The target was a bacterial virulence protein.

Target sequence: MKLEKIDHVVITVKDLKKTIDFYTNILGMKLEKFSSSLDNNQIRYAVSFGSQKINIHEEKKPIKPNALNPSSGSMDICFISKNKINDWVHHLVKKGINIEIGPEKKTGALGPILSIYIRDPDFNLIEISNQL

Starting minibinder sequence: MKLSKEEAREYLKERKEILQAENIVKLGKLGIITSEEDVEKFMKLSEEYYGLKPLKPEVRERMKEHALEAIEEYKKKQAQ

All structures and effects on binding were computed predictions, not measurements.

## Variant 1

I33->W with Y49->S rendered the binder less potent in the prediction. In the starting design, loop residue I33 lay against target V93, and Y49 on helix 2 covered target F22, I26 and I97. The variant could not be placed reliably on the target. Tryptophan may have crowded the loop, or serine may have left a hydrophobic patch bare. The starting design remained the template, the best design so far and the basis for the next variant.

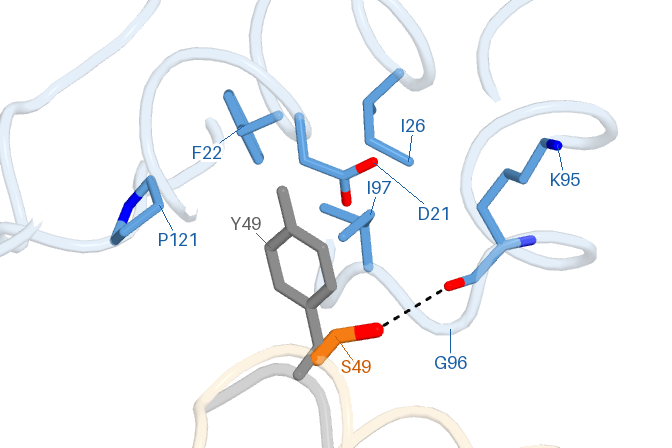
Y49->S near target F22, I26 and I97, with the old side chain gray, the new one orange and target residues blue. Only one of the repeated predictions is pictured each time, with dashes for its possible hydrogen bonds; the text goes by what most predictions agree on, which may be fewer bonds.

## Variant 2

I33->L produced tighter predicted binding. Leucine kept the loop position hydrophobic but only grazed target V93, so its own contact did not explain the gain. The binder may have settled differently, since its L19 now met target N98 and its Y49 hydrogen-bonded to the backbone of target R119. This variant became the template.

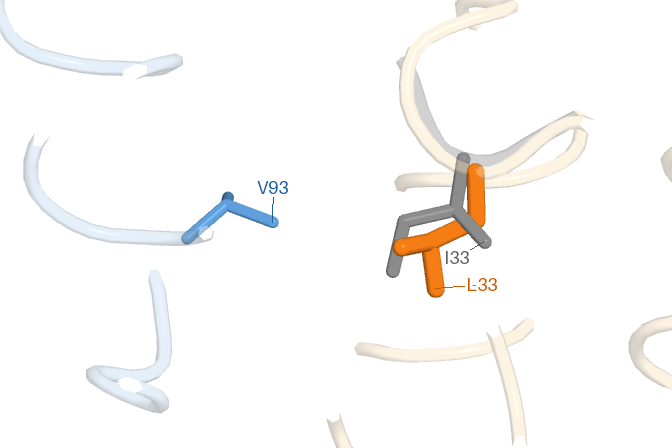
I33->L beside target V93.

## Variant 3

Under N23->H and Y50->W, the modelled interface became far weaker. In the template, N23 on helix 1 and Y50 on helix 2 both touched target N98, and they hydrogen-bonded to the target backbone at I99 and N98, respectively. The variant had no dependable binding orientation. Backbone hydrogen bonds demand precise geometry, which either larger side chain could have spoiled.

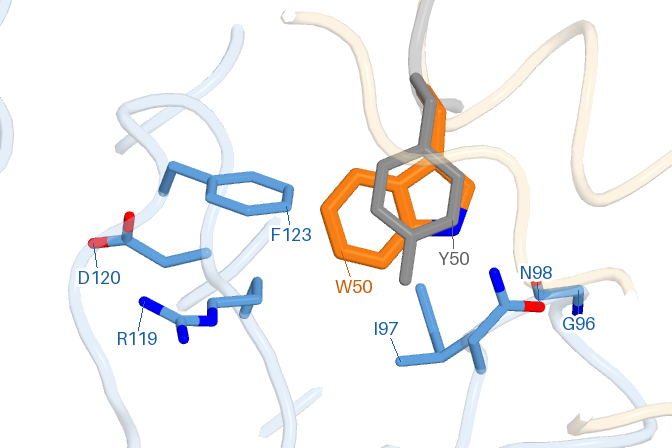
Y50->W, laid onto the template's pose, near target N98, R119 and F123.

## Variant 4

Against the target, the variant with K26->Q and Y49->I was predicted to perform worse than the template. K26 on helix 1 had hydrogen-bonded to the backbone of target I99 and G102, whereas the shorter glutamine found no lasting partner. Isoleucine at 49 kept target I97 but lost target F22 and the bond to the R119 backbone. Either replacement could have been responsible, and the template was unchanged.

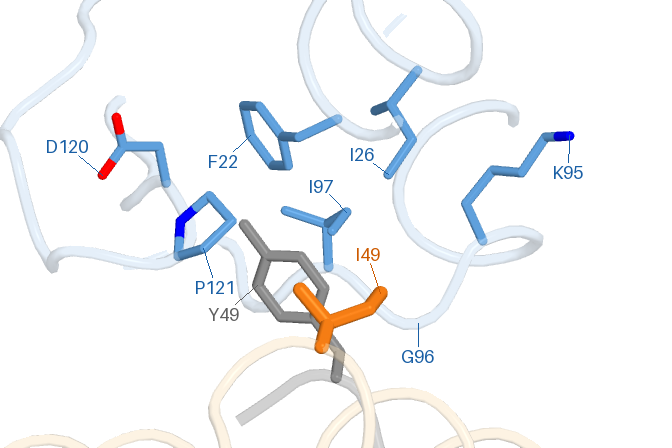
Y49->I near target F22, I26 and I97.

## Variant 5

S46->N amounted to a large predicted improvement. In the template, this helix 2 serine hydrogen-bonded only to target N98. Asparagine kept that bond and added one to the backbone of target G96. Its longer side chain ends in an amide that both donates and accepts hydrogen bonds, which probably suited it to bridging the two sites. N46 was carried forward.

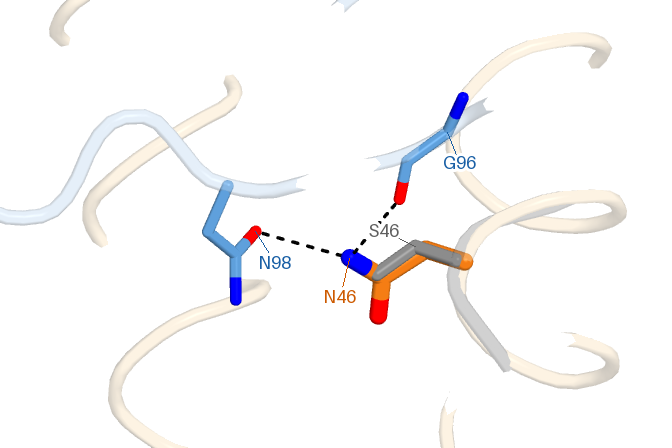
S46->N beside target G96 and N98.

## Variant 6

The computed verdict on K16->Q with L27->F, both on helix 1, was a gain. K16 had rested on target F123; glutamine kept that contact, reached target R119 and hydrogen-bonded to target N98. Phenylalanine extended leucine's contact with target V93 to V89 and I99. Removing a positive charge near an arginine and covering more hydrophobic surface were both plausible benefits, but their shares could not be separated. Both replacements entered the template.

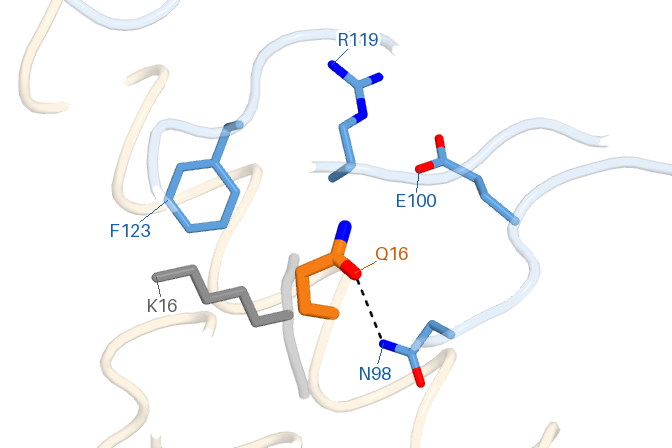
K16->Q among target N98, E100, R119 and F123.

## Variant 7

N46->S left the binder with lower predicted potency. Serine still hydrogen-bonded to target N98 but lost the G96 backbone, and binder Q20 and N23 also lost contacts with target N98. This reversal supported the inference that asparagine bridged the site more securely, so N46 stayed.

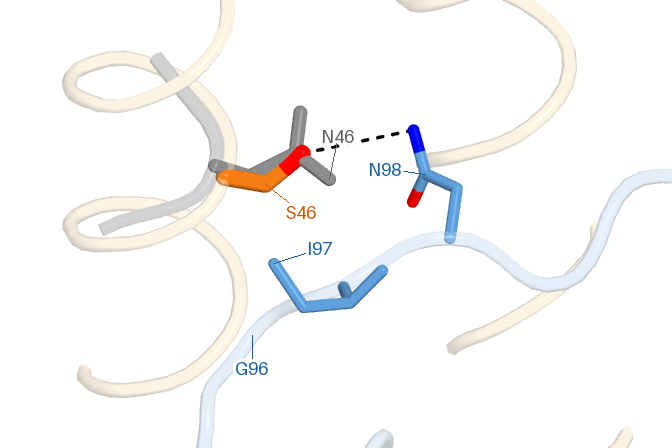
N46->S beside target G96, I97 and N98.

## Variant 8

What R9->K with F42->D produced was far weaker predicted binding. R9 on helix 1 had touched target K14 and F123 and hydrogen-bonded to target S72, while F42 on helix 2 had covered target V93, G96 and I97. No convincing complex emerged for the variant. Burying a carboxylate against nonpolar surface is costly, making aspartate the likelier cause, although it was not tested alone.

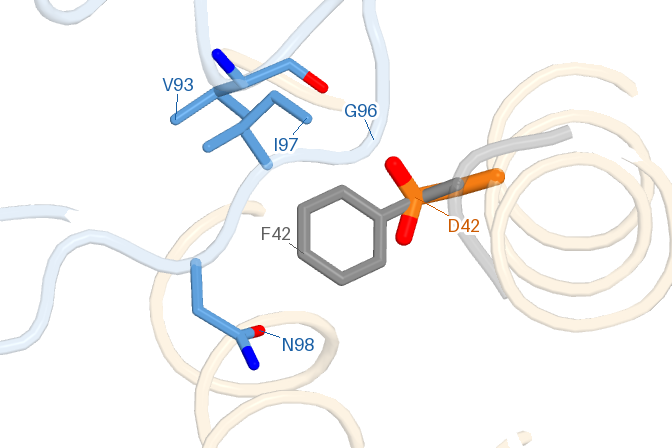
F42->D, laid onto the template's pose, near target V93, G96 and I97.

## Variant 9

With L12->W and N46->H, the computed interface grew weaker. Tryptophan on helix 1 kept leucine's contact with target F123 and added target R119. Histidine still bonded to target N98 but lost the G96 backbone, just as serine had. That parallel pointed to position 46, without excluding a cost from the bulky tryptophan. Neither replacement was kept.

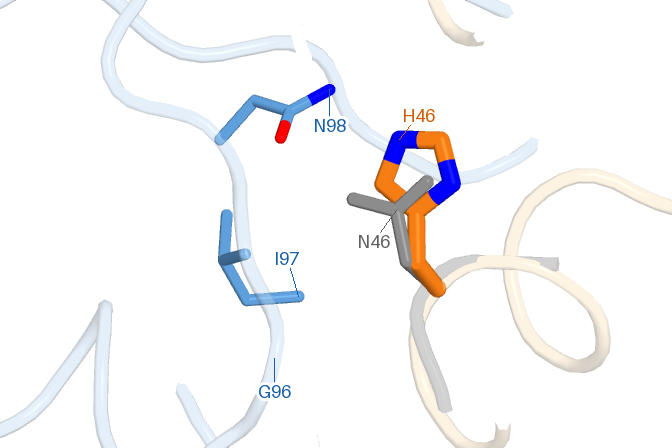
N46->H beside target G96, I97 and N98.

## Variant 10

The variant carrying L12->V and N23->S performed on par with the template in the prediction. Valine touched target R119 as well as F123. Serine lost asparagine's bond to the target I99 backbone and scarcely reached N98. New contacts elsewhere, including a hydrogen bond from binder Q16 to target E100, may have compensated. The template was retained.

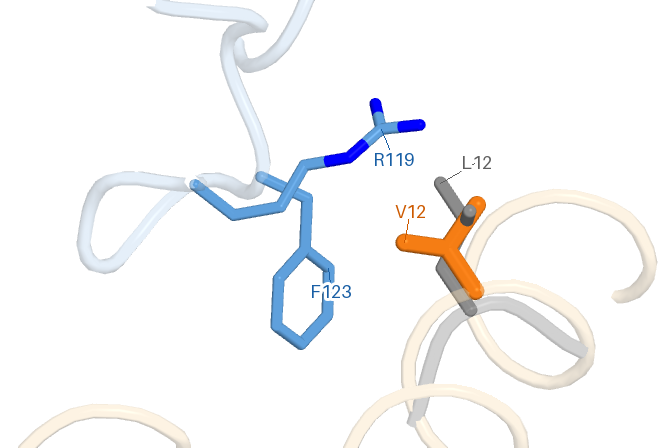
L12->V beside target R119 and F123.

## Variant 11

Q16->M was, in sum, predicted to be neutral. Methionine gave up the side-chain hydrogen bond to target N98, but kept the bond made through its own backbone and still lay against target R119 and F123. The glutamine amide therefore seemed dispensable, though Q16 stayed in the template.

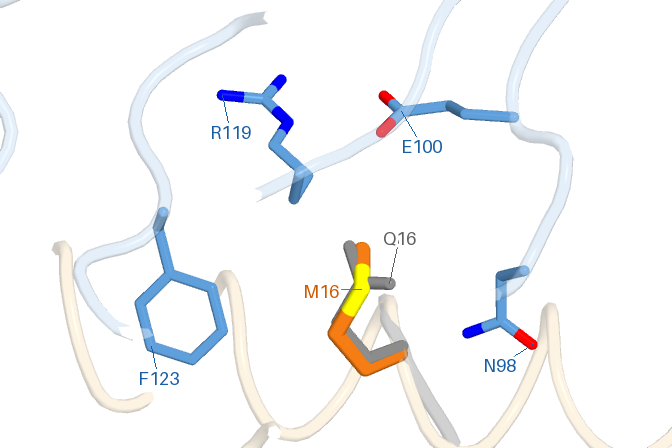
Q16->M among target N98, R119 and F123.

## Variant 12

The predicted result for K5->E was no change in binding. Near the start of helix 1, lysine had formed a salt bridge with target E59 and a hydrogen bond with target S71. Glutamate paired with target K14 instead, while lying near the like charge of E59. With both charges on offer, this part of the target apparently accommodated either sign. K5 was retained.

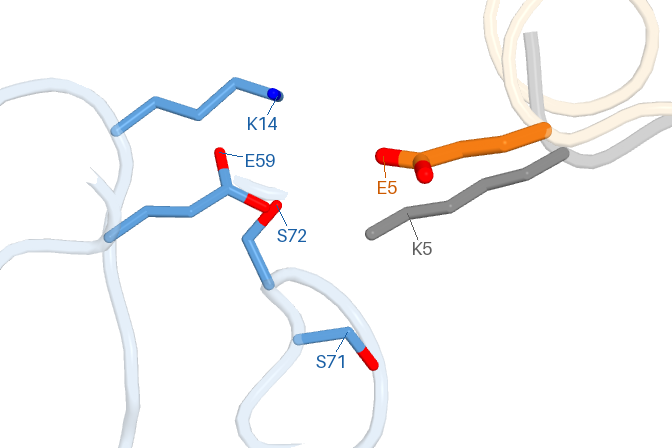
K5->E near target K14, E59 and S71.

## Variant 13

L12->E with Y49->I rendered the binder more potent in the model. Glutamate preserved the contact with target F123 and added a salt bridge to target R119, despite the nearby negative charge of target E100. Isoleucine held target I97 but gave up tyrosine's contacts with target D21, F22 and I26. The salt bridge was an attractive explanation, since Y49->I had also appeared in the poorer variant 4, but neither replacement was tested alone. Both were carried forward.

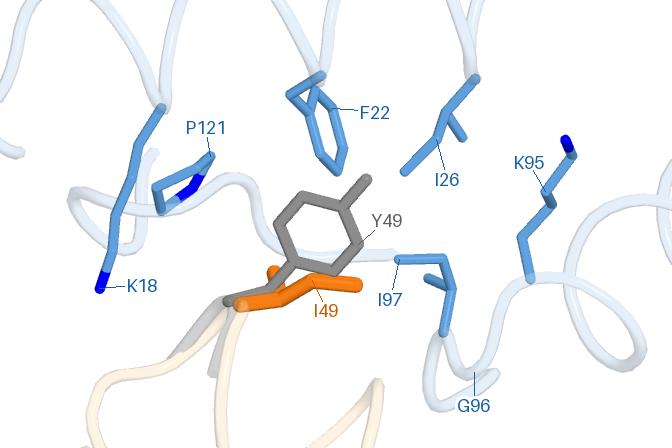
Y49->I near target K18, F22, I26 and I97.

## Variant 14

K5->N produced essentially unaltered predicted binding. Asparagine exchanged lysine's hydrogen bond to target S71 for one to the backbone of target S72. As with glutamate, one polar contact seemed to substitute for another, and the template stood.

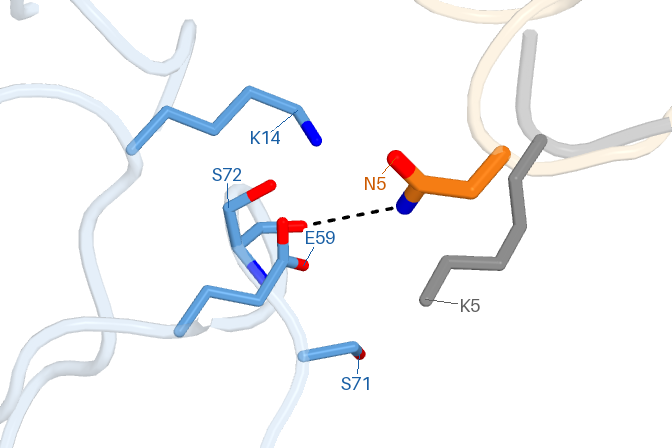
K5->N near target S71 and S72.

## Variant 15

Under Q20->K and L45->T, the modelled interface became neither stronger nor weaker. Position 20 on helix 1 bonded to target N98 through its backbone, which lysine could also supply. On helix 2, threonine touched target G96 where leucine had touched K95. Neither original side chain appeared critical, and the pair was not adopted.

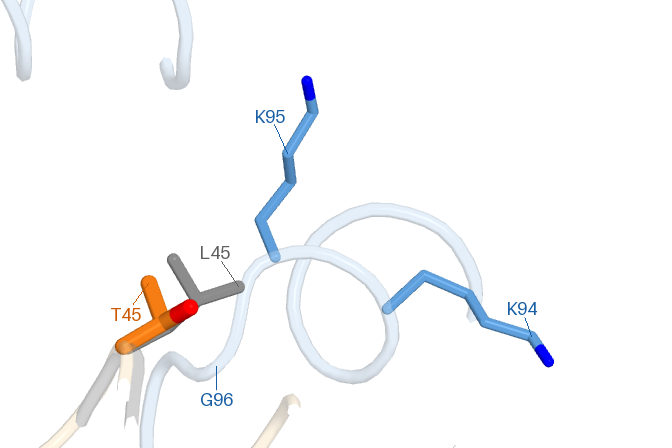
L45->T beside target K94, K95 and G96.

## Variant 16

The variant with N23->Q and L33->P was predicted to perform far worse than the template. N23 had bonded to the target I99 backbone and L33 had rested on target V93, but the variant's placement was too uncertain to assign contacts. Glutamine's extra methylene may have displaced the amide, or proline may have distorted the loop by restricting its backbone.

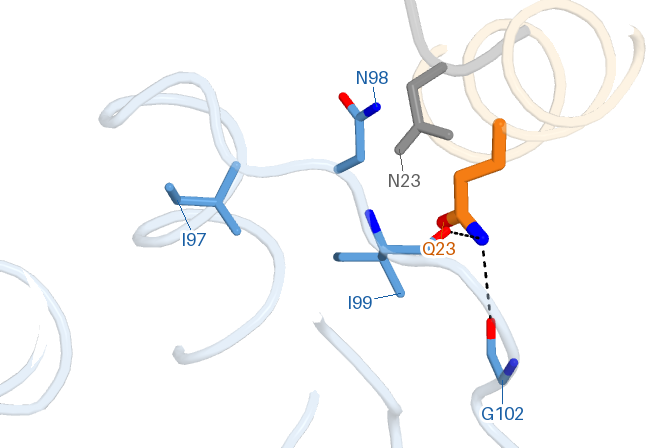
N23->Q near target N98, I99 and G102.

## Variant 17

I32->V came out as a neutral change in the prediction. Though smaller, valine preserved this loop residue's contacts with target H90 and V93, along with its backbone hydrogen bond to target K94. Isoleucine's extra carbon apparently added little, but I32 remained.

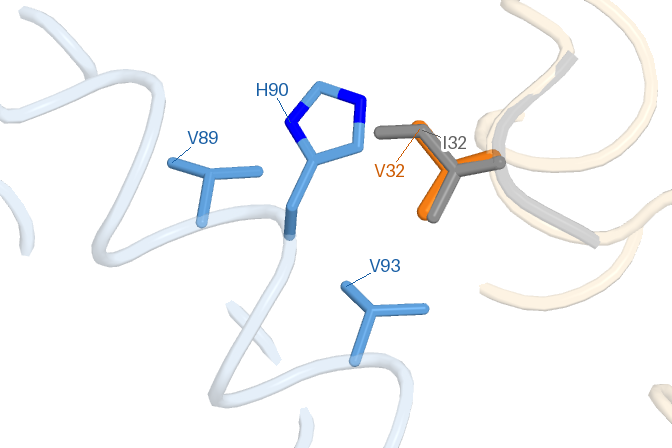
I32->V beside target V89, H90 and V93.

## Variant 18

For L19->A with N46->S, the computed verdict was a loss. Alanine on helix 1 still touched target N98 but no longer reached E100. Serine only brushed target G96 and N98, making neither of asparagine's hydrogen bonds. N46->S had already been unfavorable alone, so any added cost of alanine was uncertain. The template kept L19 and N46.

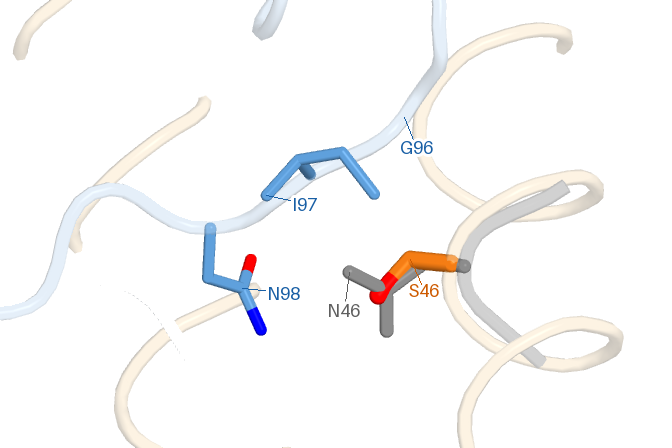
N46->S near target G96, I97 and N98.

## Variant 19

R9->H with I32->L left predicted potency about where it was. Histidine stayed against target K14 and F123, losing the bond to target S72 but also removing arginine's positive charge from beside K14. Leucine kept target H90 and V93 without the backbone bond to K94. These changes may have been minor or offsetting, and neither replacement was adopted.

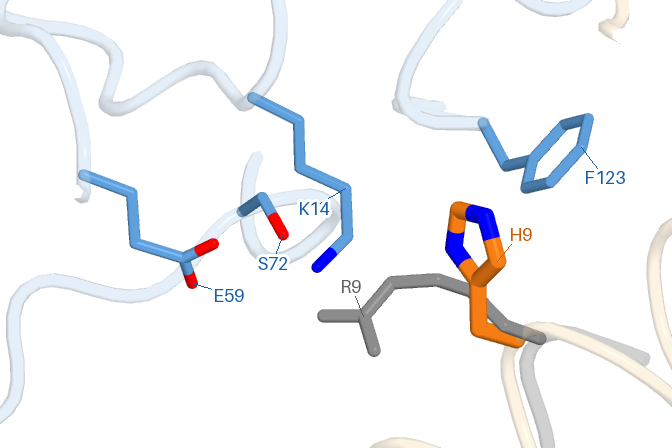
R9->H near target K14, S72 and F123.

## What the predictions favored

The best design was variant 13, with far better predicted binding than the start. It carried L12->E, K16->Q, L27->F, I33->L, S46->N and Y49->I.

Final sequence: MKLSKEEAREYEKERQEILQAENIVKFGKLGILTSEEDVEKFMKLNEEIYGLKPLKPEVRERMKEHALEAIEEYKKKQAQ

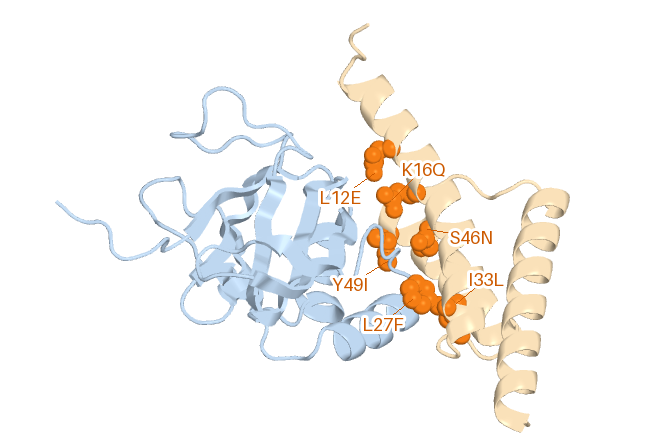
The final complex, with the target pale blue, the binder pale orange and side chains that differ from the start as orange spheres.

The predictions favored a binder that hydrogen-bonded to the target's G96 to I99 loop while covering the hydrophobic surface around target V93. The clearest preference was for asparagine at binder position 46, bridging target G96 and N98. The nonpolar cover came from binder F27, F42 and aliphatic residues at 32 and 33, with leucine preferred to isoleucine at 33. Near target R119 and F123, the best design placed glutamate at binder position 12, tyrosine at 50 and glutamine at 16, where methionine served equally well. Binder positions 5, 9, 20, 32 and 45 each tolerated some change.

The predictions argued against serine at binder position 46. With less certainty, because the replacements came in pairs, they also discouraged histidine at 46, aspartate at 42, tryptophan or proline at 33, side chains larger than asparagine at 23, serine at 49 and tryptophan at 50.